The starting design was a 65-residue minibinder lying with its strands against a calcineurin-like phosphoesterase family protein from Victivallis vadensis.

Target sequence: MVAVDNSYYRFTLQQLTALKNEVAKGLPILLMLHIPLHTDSLYQEMLTKHHQECAYLIGTPAKLQLSYPAIRREQQKTTPATEEFIRYVRQEKQIRAILTGHLHFDYNYIGAFSPTATQYVAGANFHSSAIEFELI

Starting binder: SPPPPFRLVEIDNYAPPDVRIEEEDGVTHLHIVFRDEDDEESSLSVEIEVDDGGDIEIRPKRRLN

A model of the two together, with the target as the first chain:
């Protein structure tokens, strides 16, 4: 399991290098991020179904942020290093899942992020669904 | 033989998630808690199965009756 700090809505090239070093060890990776990565479907979910002023995602294209309040555009600005980090994560087959939270609703569209990794978003209602009791 | 143990690697992580790992009947259960500065918590519980080829299946946990 690999946990990377994205609390500033950004990744650095140093974080990408460290992630590549973990991939080189040859084990399957579960990537843990506090803030979810942009997909078009999750972006639309935030703005339309959840009526948010912005998506609160990492890697949202600048064109899609033009409607954001100025504070949120600066907060969630997609840097070139962030784009490169996310592009790597989408392509790297050893990354089997992306485990996230932050948005306070459940989201896990298979294939919305990449063919090889599903992004899981833990939500506020997750407490009732996150507890599993096996009855025999 | 059992699969390799899970290990947590933290890359430049100021506030890492809390991770609890439990194994039961060949299934690994992860309980992951993300915290932000707004006192909001998001939690995720998943089941992980490793097949004979070392492939990983990940399922979000659901309440069972």
């Amino acid at each position: 399991m690999v946990a990377v700090d994205n609390s500033y809505y950004r990744f650095t090239l140093q974080q990408l290098t460290a992630l590549k070093n973990e991939v080189a060890k040859g084990l399957p990776i579960l990537l843990m991020l506090h803030i979810p990565l942009h997909t078009d479907s999750l972006y639309q979910e935030m703005l339309t179904k959840h009526h948010q002023e912005c998506a609160y995602l990492i890697g949202t294209p600048a064109k899609l942020q033009l409607s954001y309040p100025a504070i949120r555009r600066e907060q969630q600005k997609t840097t070139p290093a962030t784009e490169e980090f996310i592009r790597y994560v989408r392509q790297e087959k050893q990354i089997r899942a992306i485990l996230t939270g932050h948005l306070h609703f459940d989201y896990n569209y298979i294939g919305a992020f990449s063919p090889t990794a599903t992004q899981y978003v833990a939500g506020a209602n997750f407490h009732s669904s996150a507890i599993e009791f096996e009855l025999i | 033989s059992p699969p390799p143990p899970f290990r947590l690697v933290e890359i430049d992580n100021y506030a890492p998630p809390d991770v609890r790992i439990e194994e039961e009947d060949g299934v690994t259960h992860l309980h992951i808690v993300f915290r932000d500065e707004d006192d909001e918590e998001s939690s995720l519980s998943v089941e992980i199965e490793v097949d004979d080829g070392g492939d990983i299946e990940i399922r979000p946990k659901r309440r069972l009756n």

All structures and binding effects here were inferred by computation, not observed. The binder's first strand and the following loop paired with the backbone of target Met1 to Asp5. Its other strands rested against target residues including Pro28, Met32, Leu99 and Tyr120. This design was the first incumbent, the base for changes until a variant outranked it.

## Round 1: Val9 and Ile56

Tyrosine went in place of Val9, and aspartate in place of Ile56. First-strand Val9 had paired with target Met1 and Ala3 and touched Val2 and Glu22; fifth-strand Ile56 had touched target Pro28. The changes seemed to hurt predicted binding. No reliable pose emerged, leaving both added bulk and added charge as suspects.

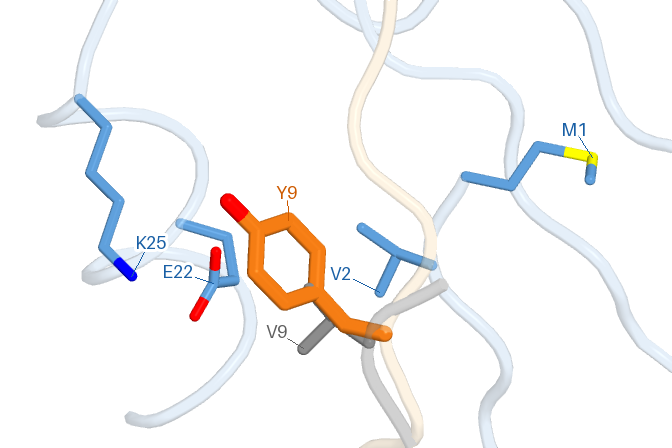
Tyrosine (new side chain, orange) in place of Val9 (old, gray), near target Met1, Val2, Glu22 and Lys25 (blue). In every panel, a dashed line is a polar contact in that particular model; only those that persist from model to model count as bonds in the text.

## Round 2: Tyr14

Arginine went in place of Tyr14, a loop residue whose backbone hydrogen-bonded to target Asp5. It would seem that this left predicted affinity about where it was. The pose shifted, and arginine kept that bond while adding a salt bridge to Asp5 and hydrogen bonds to target Ser7 and Tyr8. The cost of shedding water may have offset these gains. The incumbent stayed.

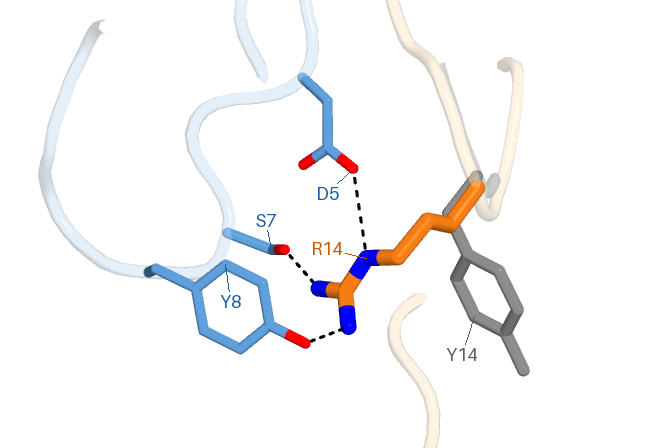
Arginine in place of Tyr14, near target Asp5, Ser7 and Tyr8.

## Round 3: Leu8 and Asp12

Phenylalanine went in place of first-strand Leu8, which touched target Met1, and lysine in place of loop residue Asp12, which hydrogen-bonded to target Gln15. In this binder, the pair reduced predicted binding. The variant could not be placed with confidence, and neither change could be singled out.

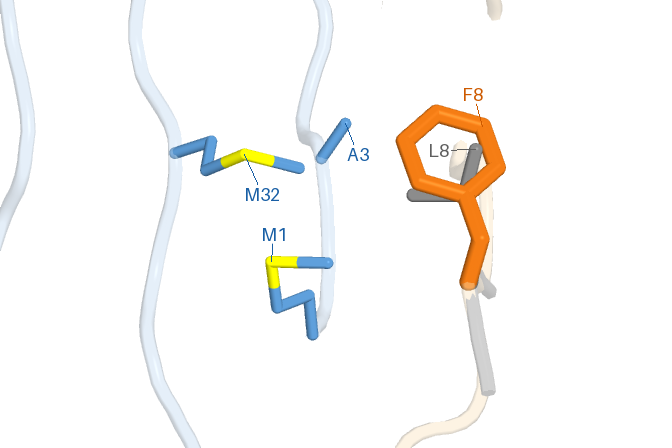
Phenylalanine in place of Leu8, near target Met1, Ala3 and Met32.

## Round 4: Val9

Tryptophan went in place of Val9, which lay against target Val2 and Glu22. Bearing this substitution, the binder was predicted to bind less strongly. Its pose was uncertain, but the large ring plausibly overfilled a space suited to valine, as tyrosine may have done.

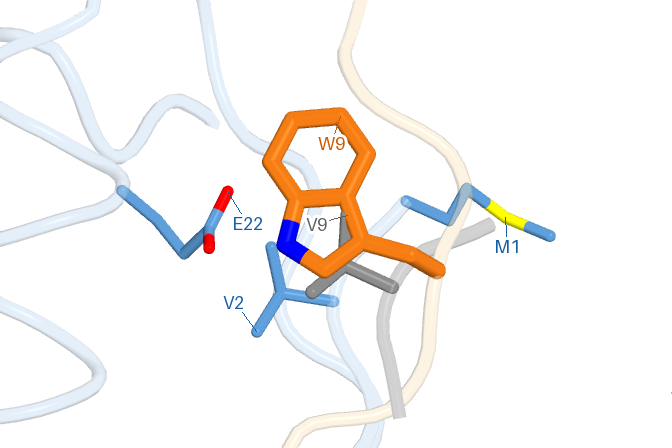
Tryptophan in place of Val9, near target Met1, Val2 and Glu22.

## Round 5: Lys61

Valine went in place of Lys61, a loop residue grazing target Ser129. Basically, predicted binding went nowhere, and the incumbent remained. Valine found no lasting partner, suggesting a peripheral position.

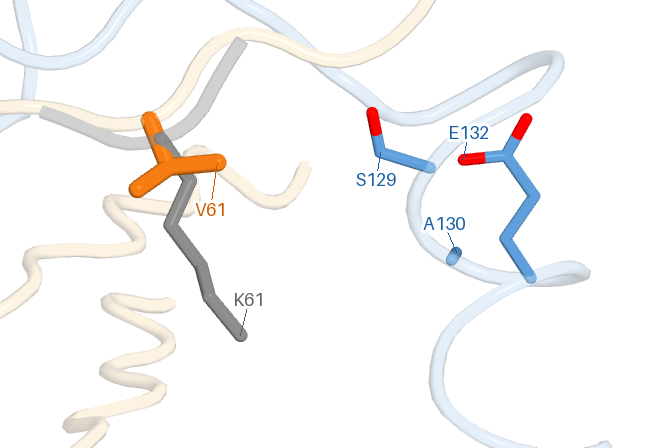
Valine in place of Lys61, near target Ser129, Ala130 and Glu132.

## Round 6: Tyr14 and Ile58

Arginine in place of Tyr14 returned, with valine in place of fifth-strand Ile58. The old residues had made backbone hydrogen bonds to target Asp5 and Tyr120, respectively. The computed effect on binding was essentially null, and neither change was kept. Arginine repeated its earlier contacts, while valine held target Tyr120 and reached Ala97, apparently an adequate substitute.

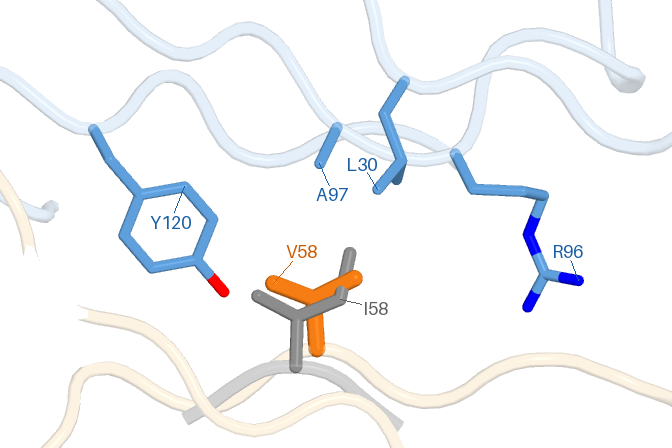
Valine in place of Ile58, near target Leu30, Arg96, Ala97 and Tyr120.

## Round 7: Ile11 and Asp55

Methionine went in place of Ile11, and asparagine in place of Asp55. Loop residue Ile11 had touched target Val2, Val4, Gln15, Ala18 and Leu19; fifth-strand Asp55 had grazed target Arg96. The pair seemed to help predicted binding greatly, and the variant became the incumbent.

The pose shifted: the binder's first strand left target Met1 and paired with Pro28. Binder Met11 kept the helix contacts at target Gln15, Ala18 and Leu19, reached Leu31 and Phe85, and bonded to the backbone of Met32. Its long, flexible side chain plausibly suited this largely nonpolar pocket. Binder Asn55 still only grazed target Arg96, though neither change was tested alone.

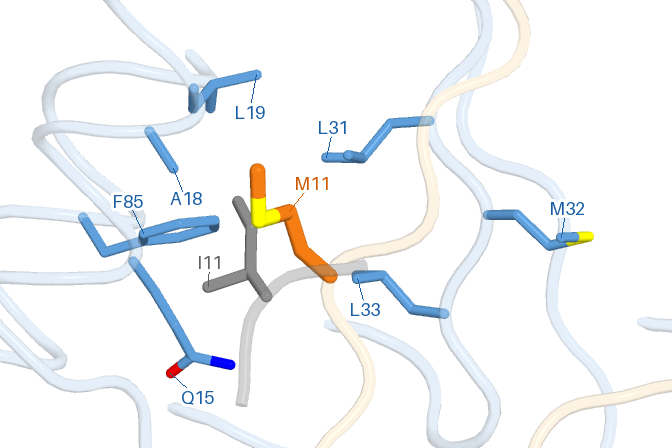
Methionine in place of Ile11, with the old binder overlaid on the new pose, near target Gln15, Ala18, Leu19, Leu31 and Phe85.

## Round 8: Met11 and Pro17

Arginine went in place of Met11, the pocket's occupant, and leucine in place of Pro17, a loop residue touching target Met32. It would seem that these left predicted affinity far lower. No dependable pose resulted. Burying a charge was a likely cost, although losing proline's rigidity may also have mattered.

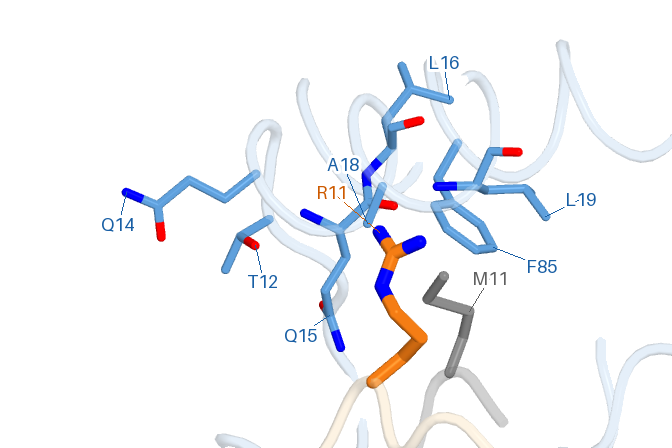
Arginine in place of Met11, overlaid on the earlier pose, near target Gln15, Ala18, Leu19 and Phe85.

## Round 9: Asp39

Glycine went in place of Asp39, a fourth-strand residue without a stable target contact. In this binder, the change boosted predicted binding and was carried forward. Glycine also lacked a partner, but binder Leu44 and Arg63 gained contacts with target Ala122 and Gly123, respectively. The benefit was presumably indirect, through backbone freedom or removal of charge.

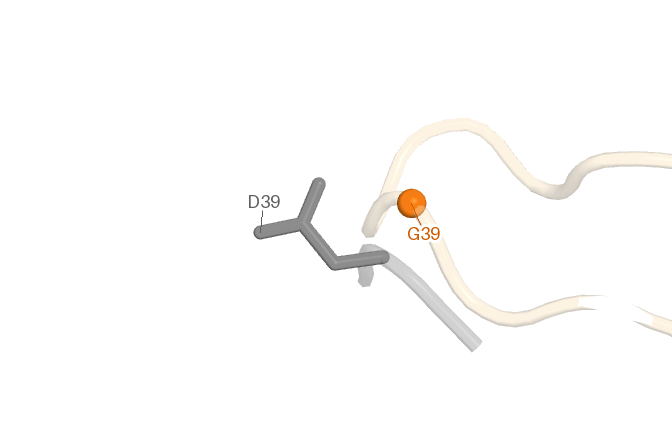
Glycine in place of Asp39, with no target residue near enough to show.

## Round 10: Val46 and Ile56

Leucine went in place of fourth-strand Val46, which had no regular target partner, and valine in place of Ile56, which touched target Pro28. Bearing both, the binder was predicted to bind far less strongly. Without a trustworthy pose, contacts could not explain why.

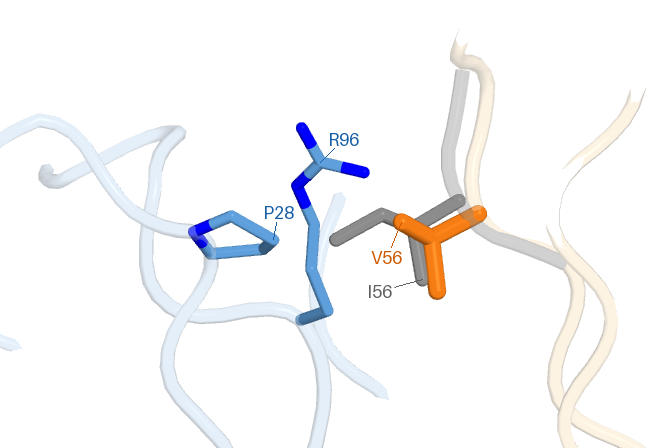
Valine in place of Ile56, near target Pro28 and Arg96.

## Round 11: Glu40 and Ile56

Arginine went in place of fourth-strand Glu40, and valine in place of Ile56. The old residues had touched target His104 and Pro28, respectively. Basically, the pair pushed predicted binding sharply downward. Both contacts survived and valine added target Arg96, while binder Arg63 lost target Gly123. These small differences hardly explained the drop.

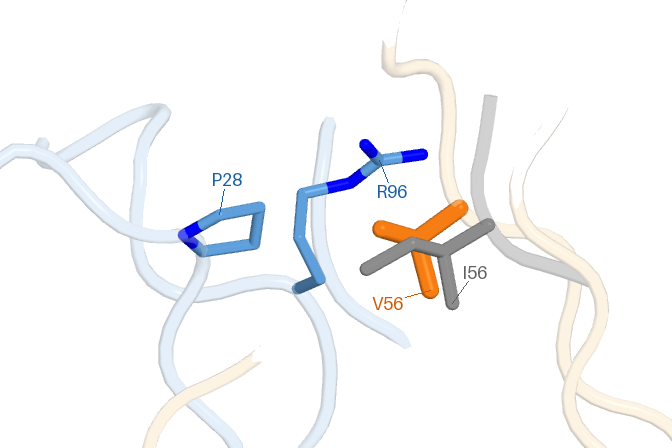
Valine in place of Ile56, beside target Pro28 and Arg96.

## Round 12: Glu10 and Ile56

Serine went in place of first-strand Glu10, which touched target Met32, and valine in place of Ile56, beside target Pro28. The computed effect on binding was unfavorable. Both contacts persisted, but binder Asp12 lost target His34, and binder Arg63 lost target Gly123. The shorter side chains may have subtly altered the fit.

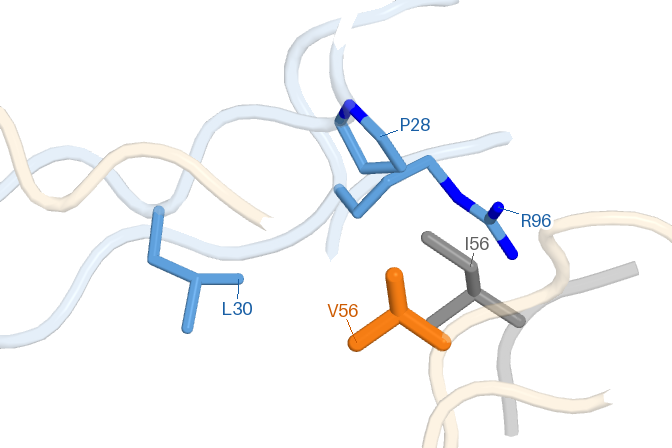
Valine in place of Ile56, near target Pro28, Leu30 and Arg96.

## Round 13: Glu37

Alanine went in place of Glu37, a loop residue near the likewise negative target Asp5. This seemed to hurt predicted binding badly. Alanine made no lasting target contact. Relieving repulsion should have helped, so glutamate perhaps served a role that its contacts did not reveal.

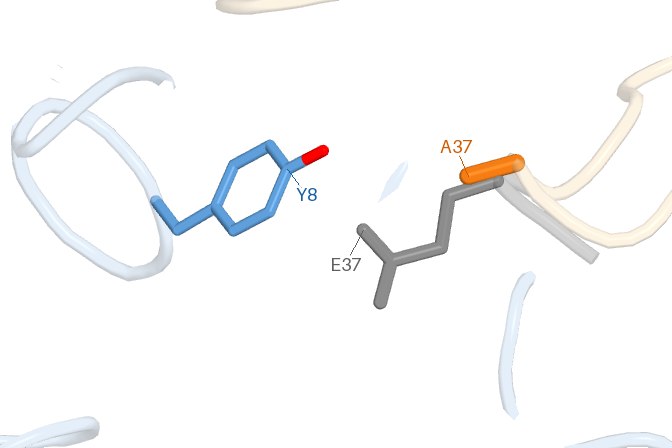
Alanine in place of Glu37, near target Tyr8.

## Round 14: Glu40 and Gly54

Arginine went in place of Glu40, which touched target His104, and glutamine in place of fifth-strand Gly54, which had no consistent partner. It would seem that these left predicted affinity higher, and both entered the incumbent. Arginine stayed against His104, and glutamine brushed target Arg96. Binder Tyr14 gained target Ile35, and binder Ser42 hydrogen-bonded to target His104. Neither change earned sole credit, especially as the same arginine had featured in the loss in round 11.

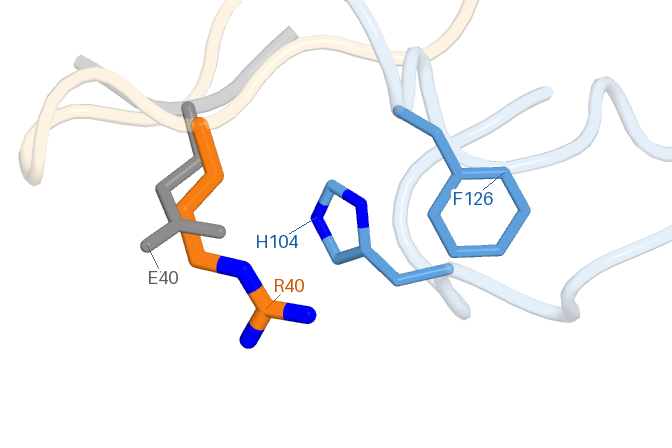
Arginine in place of Glu40, near target His104 and Phe126.

## Round 15: Ile56

The only change was valine in place of Ile56, which now rested against target Arg96. In this binder, it reduced predicted binding. Valine touched target Pro28 and Arg96, but binder Phe34, Glu41 and Pro60 lost contacts with target Ala122, Asn125 and Ile110, respectively. Isoleucine's extra carbon may have helped seat the whole sheet.

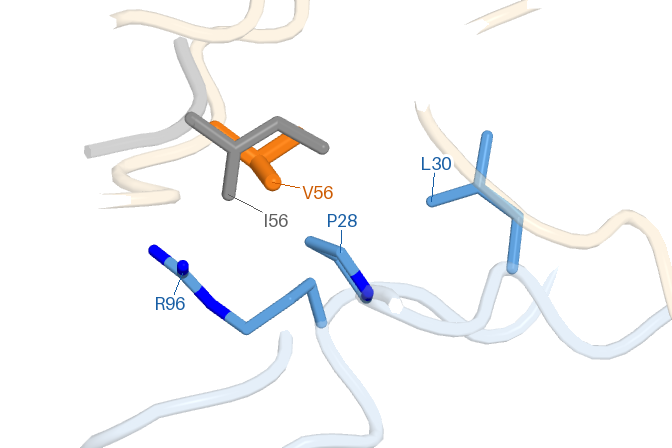
Valine in place of Ile56, beside target Pro28, Leu30 and Arg96.

## Round 16: Glu10 and Ile56

Serine in place of Glu10 and valine in place of Ile56 were tried on the newer incumbent, where the old residues touched target Met32 and Arg96, respectively. Bearing both, the binder was predicted to bind much less strongly. No pose was convincing, but the steeper fall than with valine alone suggested an added cost from serine.

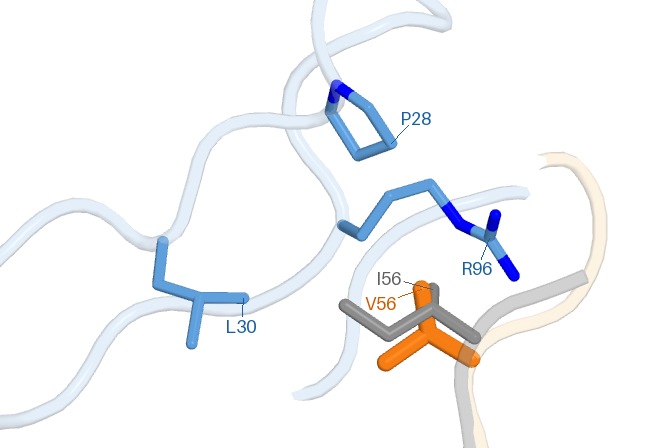
Valine in place of Ile56, overlaid on the earlier pose, near target Pro28, Leu30 and Arg96.

## The final design

The best design came from round 14, with a confidently modelled interface and far better predicted binding than the start. It carried Met11, Gly39, Arg40, Gln54 and Asn55 as its changes.

Final binder: SPPPPFRLVEMDNYAPPDVRIEEEDGVTHLHIVFRDEDGRESSLSVEIEVDDGQNIEIRPKRRLN

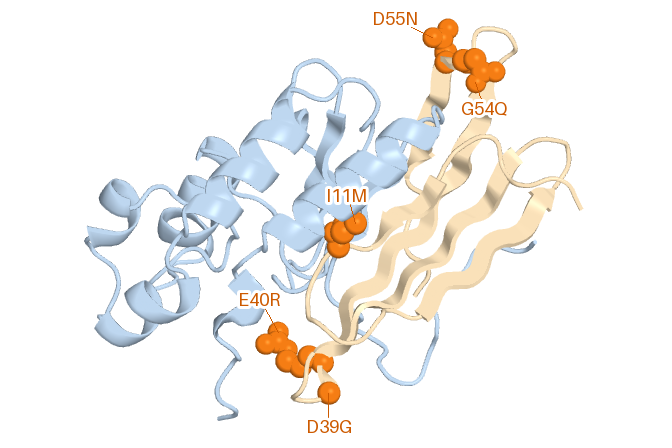
The final complex, with the target pale blue, the binder pale orange and the changed side chains as orange spheres.

The predictions favored a binder whose Arg7, Val9 and Met11 paired with the target backbone from Pro28 to Met32, with a compact side chain at position 9 and a long, nonpolar one at 11. Hydrophobic binder residues Ile32, Phe34, Leu44 and Ile58 covered target Met32, Leu99, Ala122 and Tyr120, while polar binder residues Asp36 and Ser42 hydrogen-bonded to the target's histidine-bearing loops.

They also favored glycine at binder position 39, isoleucine over valine at 56, and glutamate at 37, which ultimately hydrogen-bonded to target Tyr8. They argued against large rings at 9, trimming 37 or 56 and, less certainly, a charge at 11 or serine at 10.